Fitting a helical minibinder to an Hpt domain

The site on this bacterial Hpt domain-containing protein posed a problem of mixed chemistry. Its helices presented leucine, methionine and aromatic side chains among several acids and an arginine. A binder had to cover the oily surface without stranding those charges away from water or a partner.

Target sequence: MAFGYQHPSTDGRWILSEVGMRDEHDSDGGPILSSFRDDPEMTELIDYFVKALPERIAALEEAWQAADVASLKRIAHQLKGSAVGFGFEAIGQAACELEAPLAEAPVGEDVVSGIEAQFRRLVDLCSRAAMDAS

Starting binder, 83 residues: MKLTEEEAEKRLEKHIILFELIFSLFEWQPDNPKSFPELIELAARFFRRAEEFLEDNPKYKPEIDKYRERFEELKRRYERYLQ

The two are predicted to dock like this:
Amino acid sequence: MAFGYQHPSTDGRWILSEVGMRDEHDSDGGPILSSFRDDPEMTELIDYFVKALPERIAALEEAWQAADVASLKRIAHQLKGSAVGFGFEAIGQAACELEAPLAEAPVGEDVVSGIEAQFRRLVDLCSRAAMDAS
Amino acid sequence: MKLTEEEAEKRLEKHIILFELIFSLFEWQPDNPKSFPELIELAARFFRRAEEFLEDNPKYKPEIDKYRERFEELKRRYERYLQ
């Protein structure tokens, strides 16, 4: 179903560029906060999204260990479609970067070995998503 | 205060965005009933806020009603799952 909030991010490459700010300074140590965190109408929605991420991480890791390209692609697609709408632009960008090679892989047997960095970045960013910095 | 037409259109767009985000949460786990009661109550709160907006902006009722009809169908699907 394409009913989710994908409109601001469905053309993700250029929107993600604008948000991506050359993440060279985003270390792996700090929480990632929603860009809508100060919007009281978004708080409950963001909380639900963040609480669902550990289950998404577990599913990504299971698919990775099984070399299950279809599941990796499906989960990345879901995160690409939703994360920007909840204000997690870096997650949406990483999901897009993981999904793209999976969608275009005519030689699927080697695609998993070539996308480890994209997989690990997506998992890392999802694991750091939080409601606040504390 | 009374919203200008431009302000009312922005407010409508905000309601629609919020509804779409709520529906995306249902999509993540369409067969997982553990989260549905809480999501249903959350959605109901957002529709009540939209009804308040419609008190002063009734011309947008058809647009909001499309989302309300979808929410009612999601509620029926959840109830059938429990049966």
């Amino acid at each position: 179903m394409a009913f989710g909030y994908q409109h601001p991010s469905t053309d993700g490459r250029w929107i993600l560029s604008e948000v991506g700010m050359r993440d060279e300074h985003d270390s792996d140590g700090g929480p990632i906060l929603s860009s809508f965190r100060d919007d009281p109408e978004m708080t409950e929605l963001i909380d639900y999204f963040v609480k669902a991420l550990p289950e998404r991480i577990a599913a990504l890791e299971e698919a990775w260990q099984a070399a299950d390209v279809a599941s990796l692609k499906r989960i990345a697609h879901q995160l690409k479609g939703s994360a920007v709408g909840f204000g997690f632009e870096a997650i949406g960008q990483a999901a897009c970067e993981l999904e793209a090679p999976l969608a275009e892989a005519p030689v699927g047997e080697d695609v998993v070995s070539g996308i480890e960095a994209q997989f690990r970045r997506l998992v890392d960013l999802c694991s750091r998503a939080a409601m606040d910095a504390s | 205060m009374k919203l200008t037409e431009e302000e009312a259109e922005k407010r409508l767009e905000k309601h629609i965005i919020l509804f779409e985000l709520i529906f995306s949460l249902f999509e993540w786990q369409p067969d997982n009933p553990k989260s549905f009661p809480e999501l249903i109550e959350l959605a109901a709160r957002f529709f009540r806020r939209a009804e308040e907006f419609l008190e002063d902006n009734p011309k947008y009722k058809p647009e909001i009603d499309k989302y309300r009809e979808r929410f009612e169908e999601l509620k029926r699907r959840y109830e059938r799952y429990l049966q």

All structures and binding outcomes described here are computational predictions, not experimental measurements. Target residues are labelled as such, and the rest belong to the binder.

In the starting model, L18, L21, I22 and L25 of helix 1 covered a patch formed by target M42, L45, Y48 and F86, while W28 lay among target F49, A52, R56, L79 and S82. From helix 2, E38, L39 and L42 met target Y48, and F46 met target L45. R11, K14, R45 and R49 formed salt bridges with target D39, E41 and E44. Each design was built on, and compared with, the best so far, called the parent. Changes came in groups, so their separate effects could only be inferred.

The first design, K14R+E38Q+R45F, ranked worse than the parent. Arginine at 14 kept the salt bridge to target D39 and added one to target E41, and glutamine at 38 still touched target Y48. Phenylalanine at 45, however, found no steady partner in place of target E44, and R49 switched from that acid to target E41. Leaving target E44 unpaired was a plausible cost.

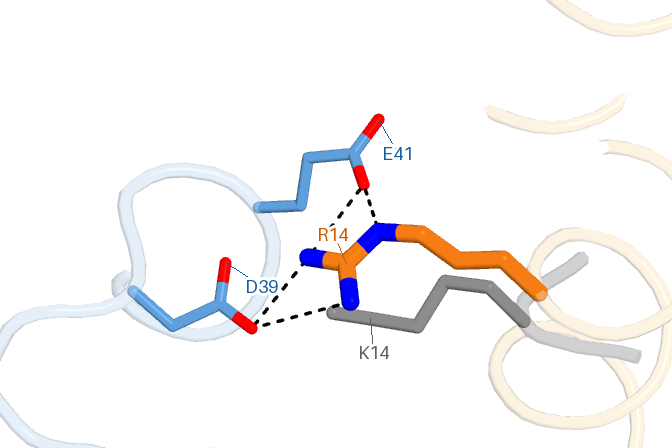
K14R beside target D39 and E41, with the old side chain in gray, the new one in orange and the target's residues in blue. Each close-up shows one of several predicted models, with close polar atoms joined by dashes; the text goes by what most predictions agree on, which may be fewer bonds.

With E20R+S24A+L25I, predicted affinity was essentially unchanged. Position 20 had hardly reached the target and now made no steady contact. A24 settled against target F86, while isoleucine at 25 kept target Y48 and F86 and added target L45. The hydrogen bond from Q29 to target E55 and the bridge from R49 to target E44 both lapsed, suggesting that neither was essential.

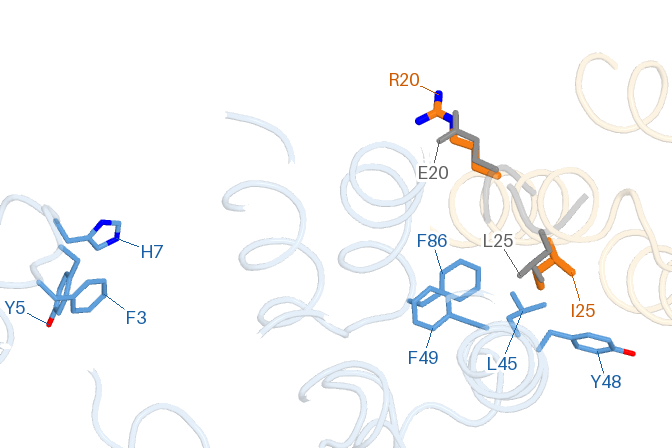
L25I and E20R, with target F3, H7, L45, Y48 and F86.

Predicted affinity decreased with L21F+E38A+F46Y. The ring at 21 kept leucine's partners and added target F36, and tyrosine at 46 stayed on target L45 while hydrogen-bonding to the backbone of target E41. Alanine at 38 no longer reached target Y48. That loss may have outweighed the gains, or the bulkier side chains may have fitted less comfortably.

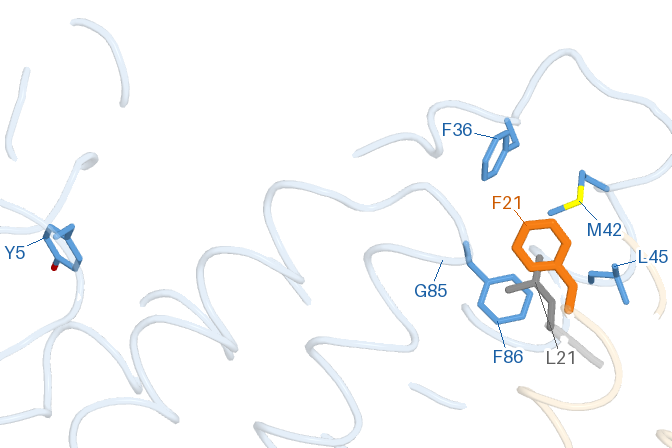
L21F among target F36, M42, L45, G85 and F86.

L18F+L21Y+E38V ranked far worse, and the model could not place this binder with confidence. In the parent, both leucines had rested against target L45, and E38 against target Y48. Two rings on neighboring helical turns might have crowded the patch, but no reliable contacts were available to check this.

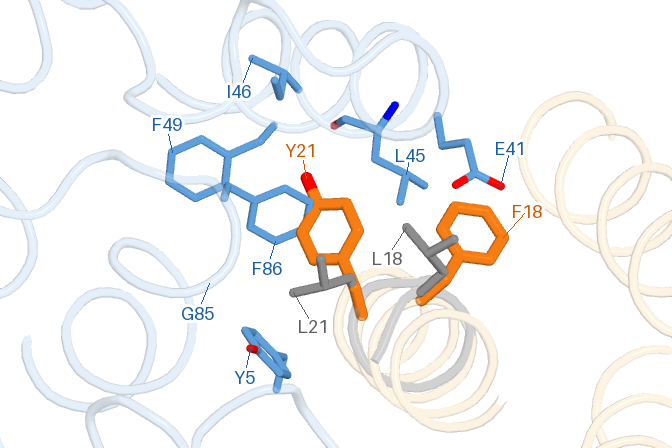
L21Y and L18F laid onto the parent's pose, near target E41, L45, G85 and F86.

The design I17L+E20M+R70M ranked about level with the parent. Leucine at 17 gave up isoleucine's contact with target Y5. Neither methionine engaged the target, one replacing a marginal contact and the other sitting on helix 3. The contact with target Y5 thus appeared dispensable.

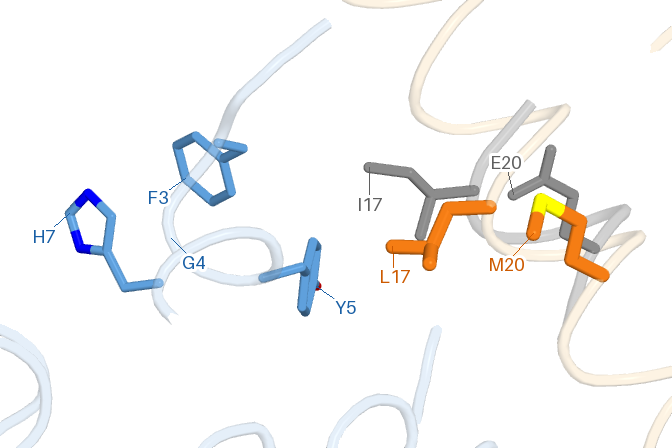
E20M and I17L near target F3, Y5 and H7.

For W28D+Q29K+L42W, predicted affinity decreased sharply. Aspartate at 28 traded tryptophan's broad contact and its hydrogen bond to target S82 for a salt bridge with target R56. K29 paired with target E55, and W42 kept leucine's neighbors while hydrogen-bonding to target E44. The binder shifted, separating R11 from target E41 and L21 from target L45. The new polar links apparently could not make up for the lost nonpolar burial.

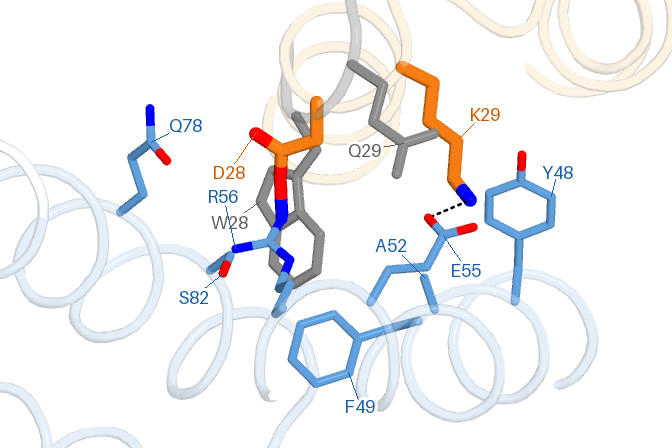
W28D and Q29K, with target Y48, F49, E55, R56 and S82.

I22V+Q29E+L39V left the ranking much as it was. The smaller valines still reached their partners, target L45 for position 22 and target Y48 for position 39. Glutamate at 29 replaced a hydrogen bond to target E55 with a close approach of like charges, while E27 gained a backbone hydrogen bond with target Q78. Any repulsion was seemingly mild or offset.

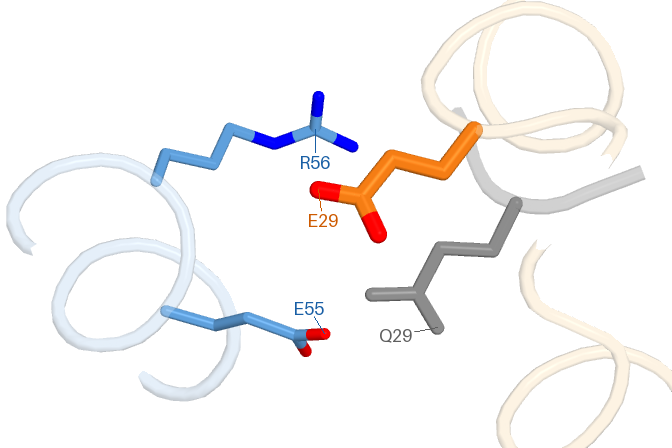
Q29E beside target E55 and R56.

A large decrease in predicted affinity followed L21A+W28K+F46I, and no dependable pose emerged. Alanine removed most of the side chain that had spanned target M42, L45, G85 and F86, and isoleucine replaced the ring against target L45. Lysine put a positive charge where tryptophan had lain beside target F49 and R56. Any of these could have undermined the fit.

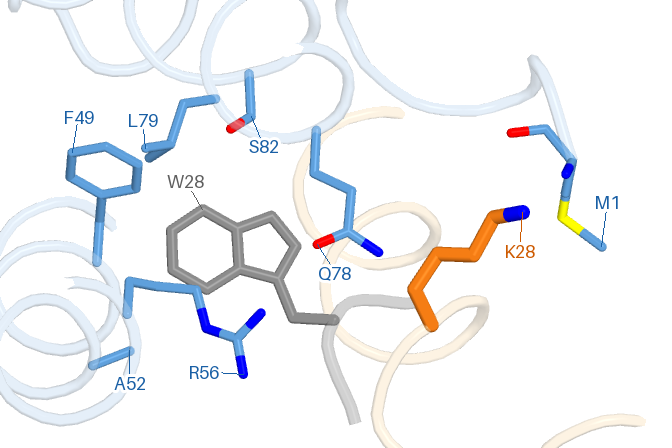
W28K laid onto the parent's pose, among target F49, A52, R56, L79 and S82.

R11N+I17M+R45S ranked below the parent. Methionine at 17 left target Y5 and only grazed target M42. The short, neutral side chains at 11 and 45 lost the salt bridges to target E41 and E44. As in the first design, removing positive charge opposite these acids was a likely contributor.

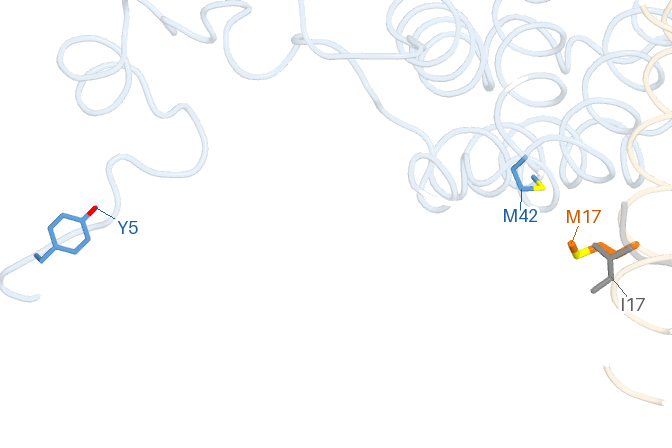
I17M with target Y5 and M42.

Next came L25V+E27K+R70T, which ranked much worse. Valine still touched target Y48 and F86, and positions 27 and 70 had no steady partner before or after. Q29 lost its bond to target E55, but that had been tolerated elsewhere. The contacts did not explain the size of the drop, although valine might have filled the space less fully than leucine or isoleucine.

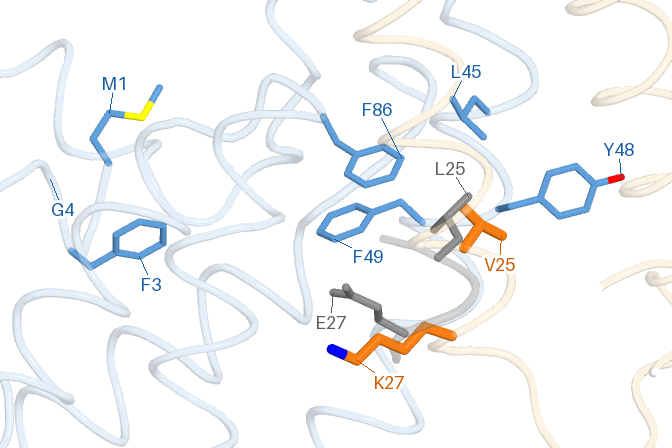
L25V and E27K, with target F3, L45, Y48, F49 and F86.

With K14P+I17F+S24A, predicted affinity decreased substantially. Proline abolished the bridge to target D39 and, lacking a backbone NH, may have distorted helix 1. F17 moved from target Y5 to target M42 and G85, while A24 merely brushed target S82. The binder changed position, and both R11 and L18 lost target E41. Proline was the natural suspect, though it was not tested alone.

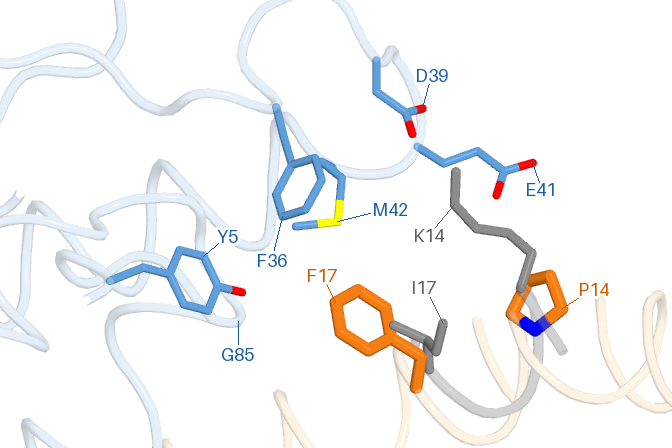
I17F and K14P, with target Y5, D39, E41, M42 and G85.

W28M+S35K+R45K increased predicted affinity. Methionine kept contact with target F49 and R56 but gave up tryptophan's other partners, including the hydrogen bond to target S82. K45 preserved the bridge to target E44, and position 35 still had no steady contact. The pose shifted, bringing S24 against target F86. Unlike aspartate or lysine, methionine kept position 28 nonpolar, and its flexibility may have eased the fit, but the contacts alone did not account for the gain. This design became the parent, and all three changes were carried forward.

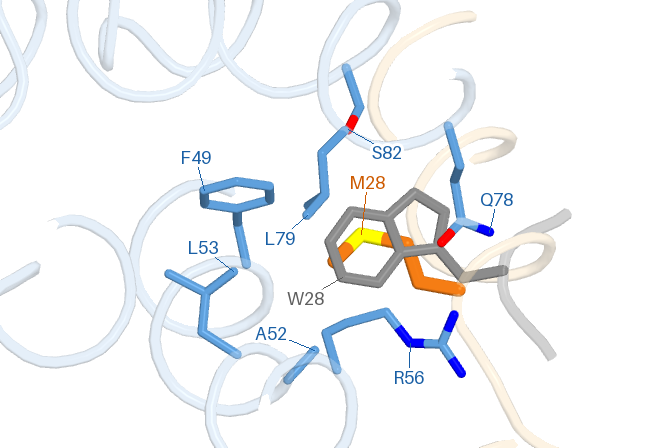
W28M among target F49, A52, R56, L79 and S82.

On the new parent, I17F+S24I+Q29E made no appreciable difference to predicted affinity. Position 17, by now out of contact, reached target F36 and M42 as phenylalanine. Isoleucine at 24 added target S82 to the existing contact with target F86, while E29 again sat near the like charge of target E55. Extra nonpolar contact either added little or was cancelled by that repulsion.

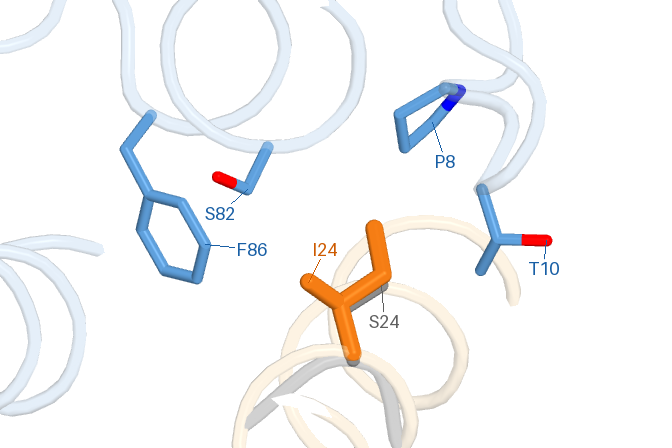
S24I with target S82 and F86, the old binder laid onto the new pose.

E27G+P33A+F46H ranked far below the parent. Glycine, which tends to destabilize helices, lost the backbone hydrogen bond from position 27 to target Q78, and position 33 remained out of contact. The more polar histidine gave up phenylalanine's contact with target L45. The binder moved, parting R11 from target E41 and L42 from target Y48. A looser helix or poorer nonpolar cover could each have contributed.

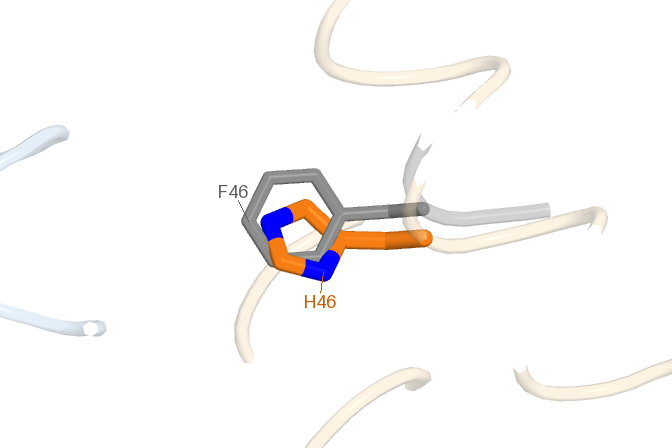
F46H, with the old binder laid onto the new pose and no target residue near enough to be drawn.

For Q29E+P30K+L42I, predicted affinity increased. Position 29 had lacked a steady partner, but glutamate now lay against target Y48, hydrogen-bonded to it and formed a salt bridge with target R56, despite remaining near target E55. K30 made no steady contact, and I42 kept target E44 while releasing target L45 and Y48. M28 gained backbone hydrogen bonds with target R56 and Q78, and N32 bonded to target E55. Q29E had appeared twice without benefit, so its companions may have enabled this network, perhaps because removing proline freed the loop. These changes were retained in the new parent.

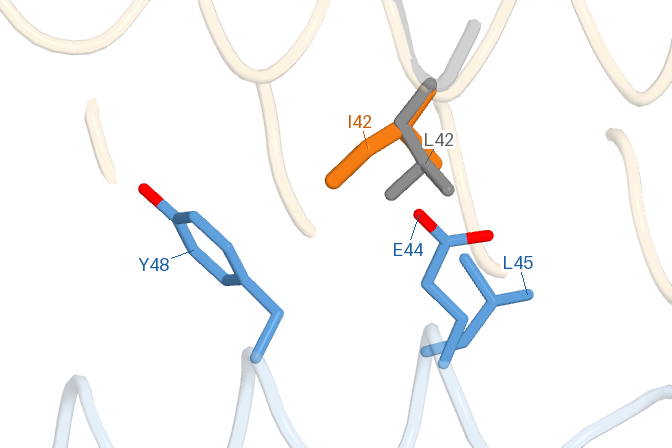
L42I beside target E44, L45 and Y48.

K14I+L39E+F46I decreased predicted affinity by a wide margin. I14 still touched target E41 but could not form the bridge to target D39, and I46 remained against target L45. Glutamate at 39 kept contact with target Y48 and hydrogen-bonded to it, while E29 lost its own bond to that tyrosine. The lost salt bridge and a new charge against an aromatic surface were both plausible costs.

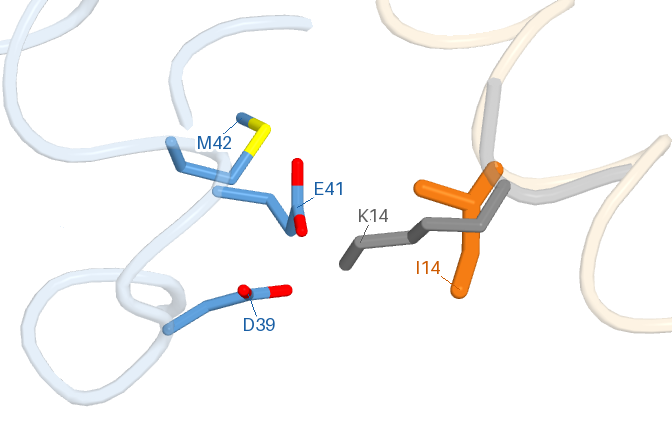
K14I with target D39, E41 and M42.

The ranking was far worse with K14A+L21V+L39A. A14 lost target D39 and E41, V21 kept target G85 and F86 but fell short of target L45, and A39 scarcely reached target Y48. R11 and L18 also let go of target E41. Shortening these side chains together probably weakened both charge pairing and nonpolar cover.

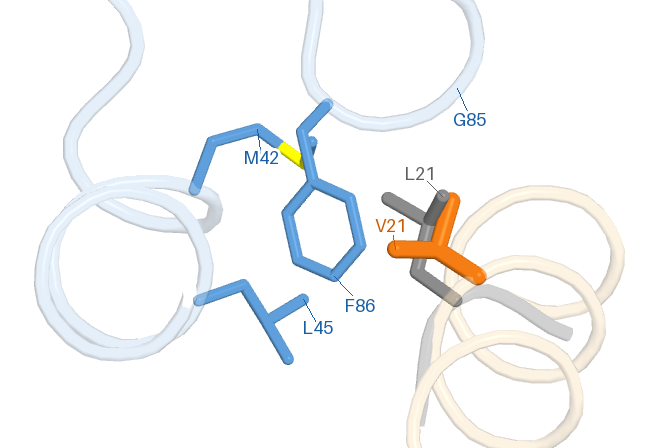
L21V among target M42, L45, G85 and F86.

With S24V+L25F+K35H, the design ranked much worse than its parent. V24 made firmer contact with target S82 and F86, F25 added target L45 and F49 to leucine's partners, and H35 turned a glancing contact with target E55 into a hydrogen bond. Meanwhile, M28 lost target F49 and its backbone bonds with target R56 and Q78. The larger ring may have displaced M28, gaining contacts at the expense of more useful ones.

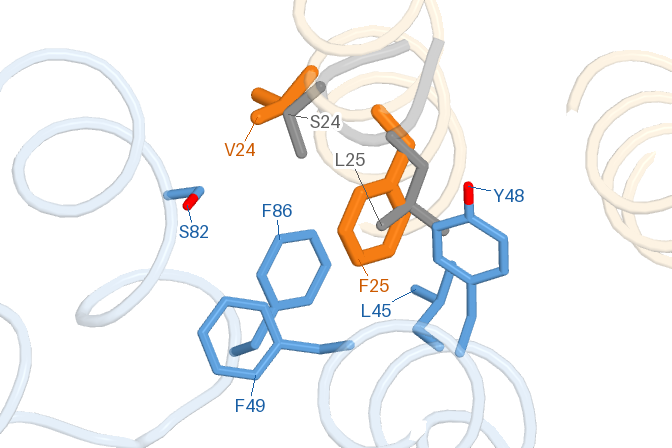
L25F and S24V, with target L45, Y48, F49, S82 and F86.

The best design overall combined W28M+S35K+R45K with Q29E+P30K+L42I. It ranked better than the starting binder, and its interface was modelled with confidence.

Final binder: MKLTEEEAEKRLEKHIILFELIFSLFEMEKDNPKKFPELIEIAAKFFRRAEEFLEDNPKYKPEIDKYRERFEELKRRYERYLQ

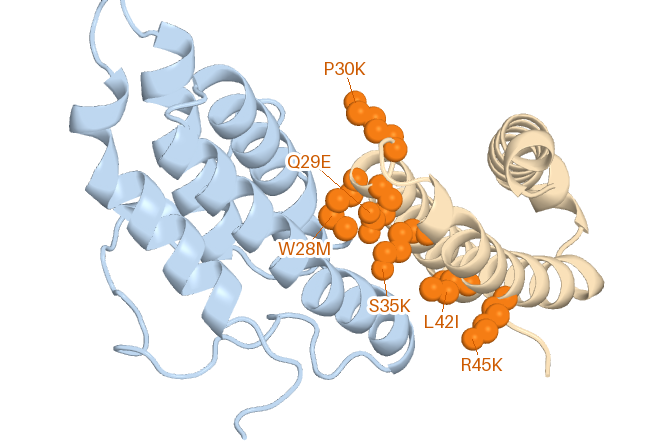
The whole final complex, with the target in pale blue, the binder in pale orange and the side chains that differ from the start as orange spheres.

For this target, the predictions favored medium-sized aliphatic side chains over target L45, Y48 and F86. That meant leucine at 21, leucine or isoleucine at 25, isoleucine or valine at 22, and leucine or valine at 39. Every design that replaced L21, F46 against target L45, or E38 against target Y48 ranked worse, though always alongside other changes. Position 28 suited an uncharged, largely nonpolar side chain beside target F49, with methionine in the best design.

Around that center, the predictions favored R11, K14 and a positive charge at 45, facing target E41, D39 and E44 respectively. Glutamate at 29 paired with target Y48 and R56, but only in the company of K30 and I42. The predictions disfavored rings at 18, 21 and 25, shortened side chains at 21 and 25, charges at 28 and 39, and proline or glycine within helix 1. Added contacts were not enough in themselves, and the favored designs kept the oily patch covered and the neighboring acids paired.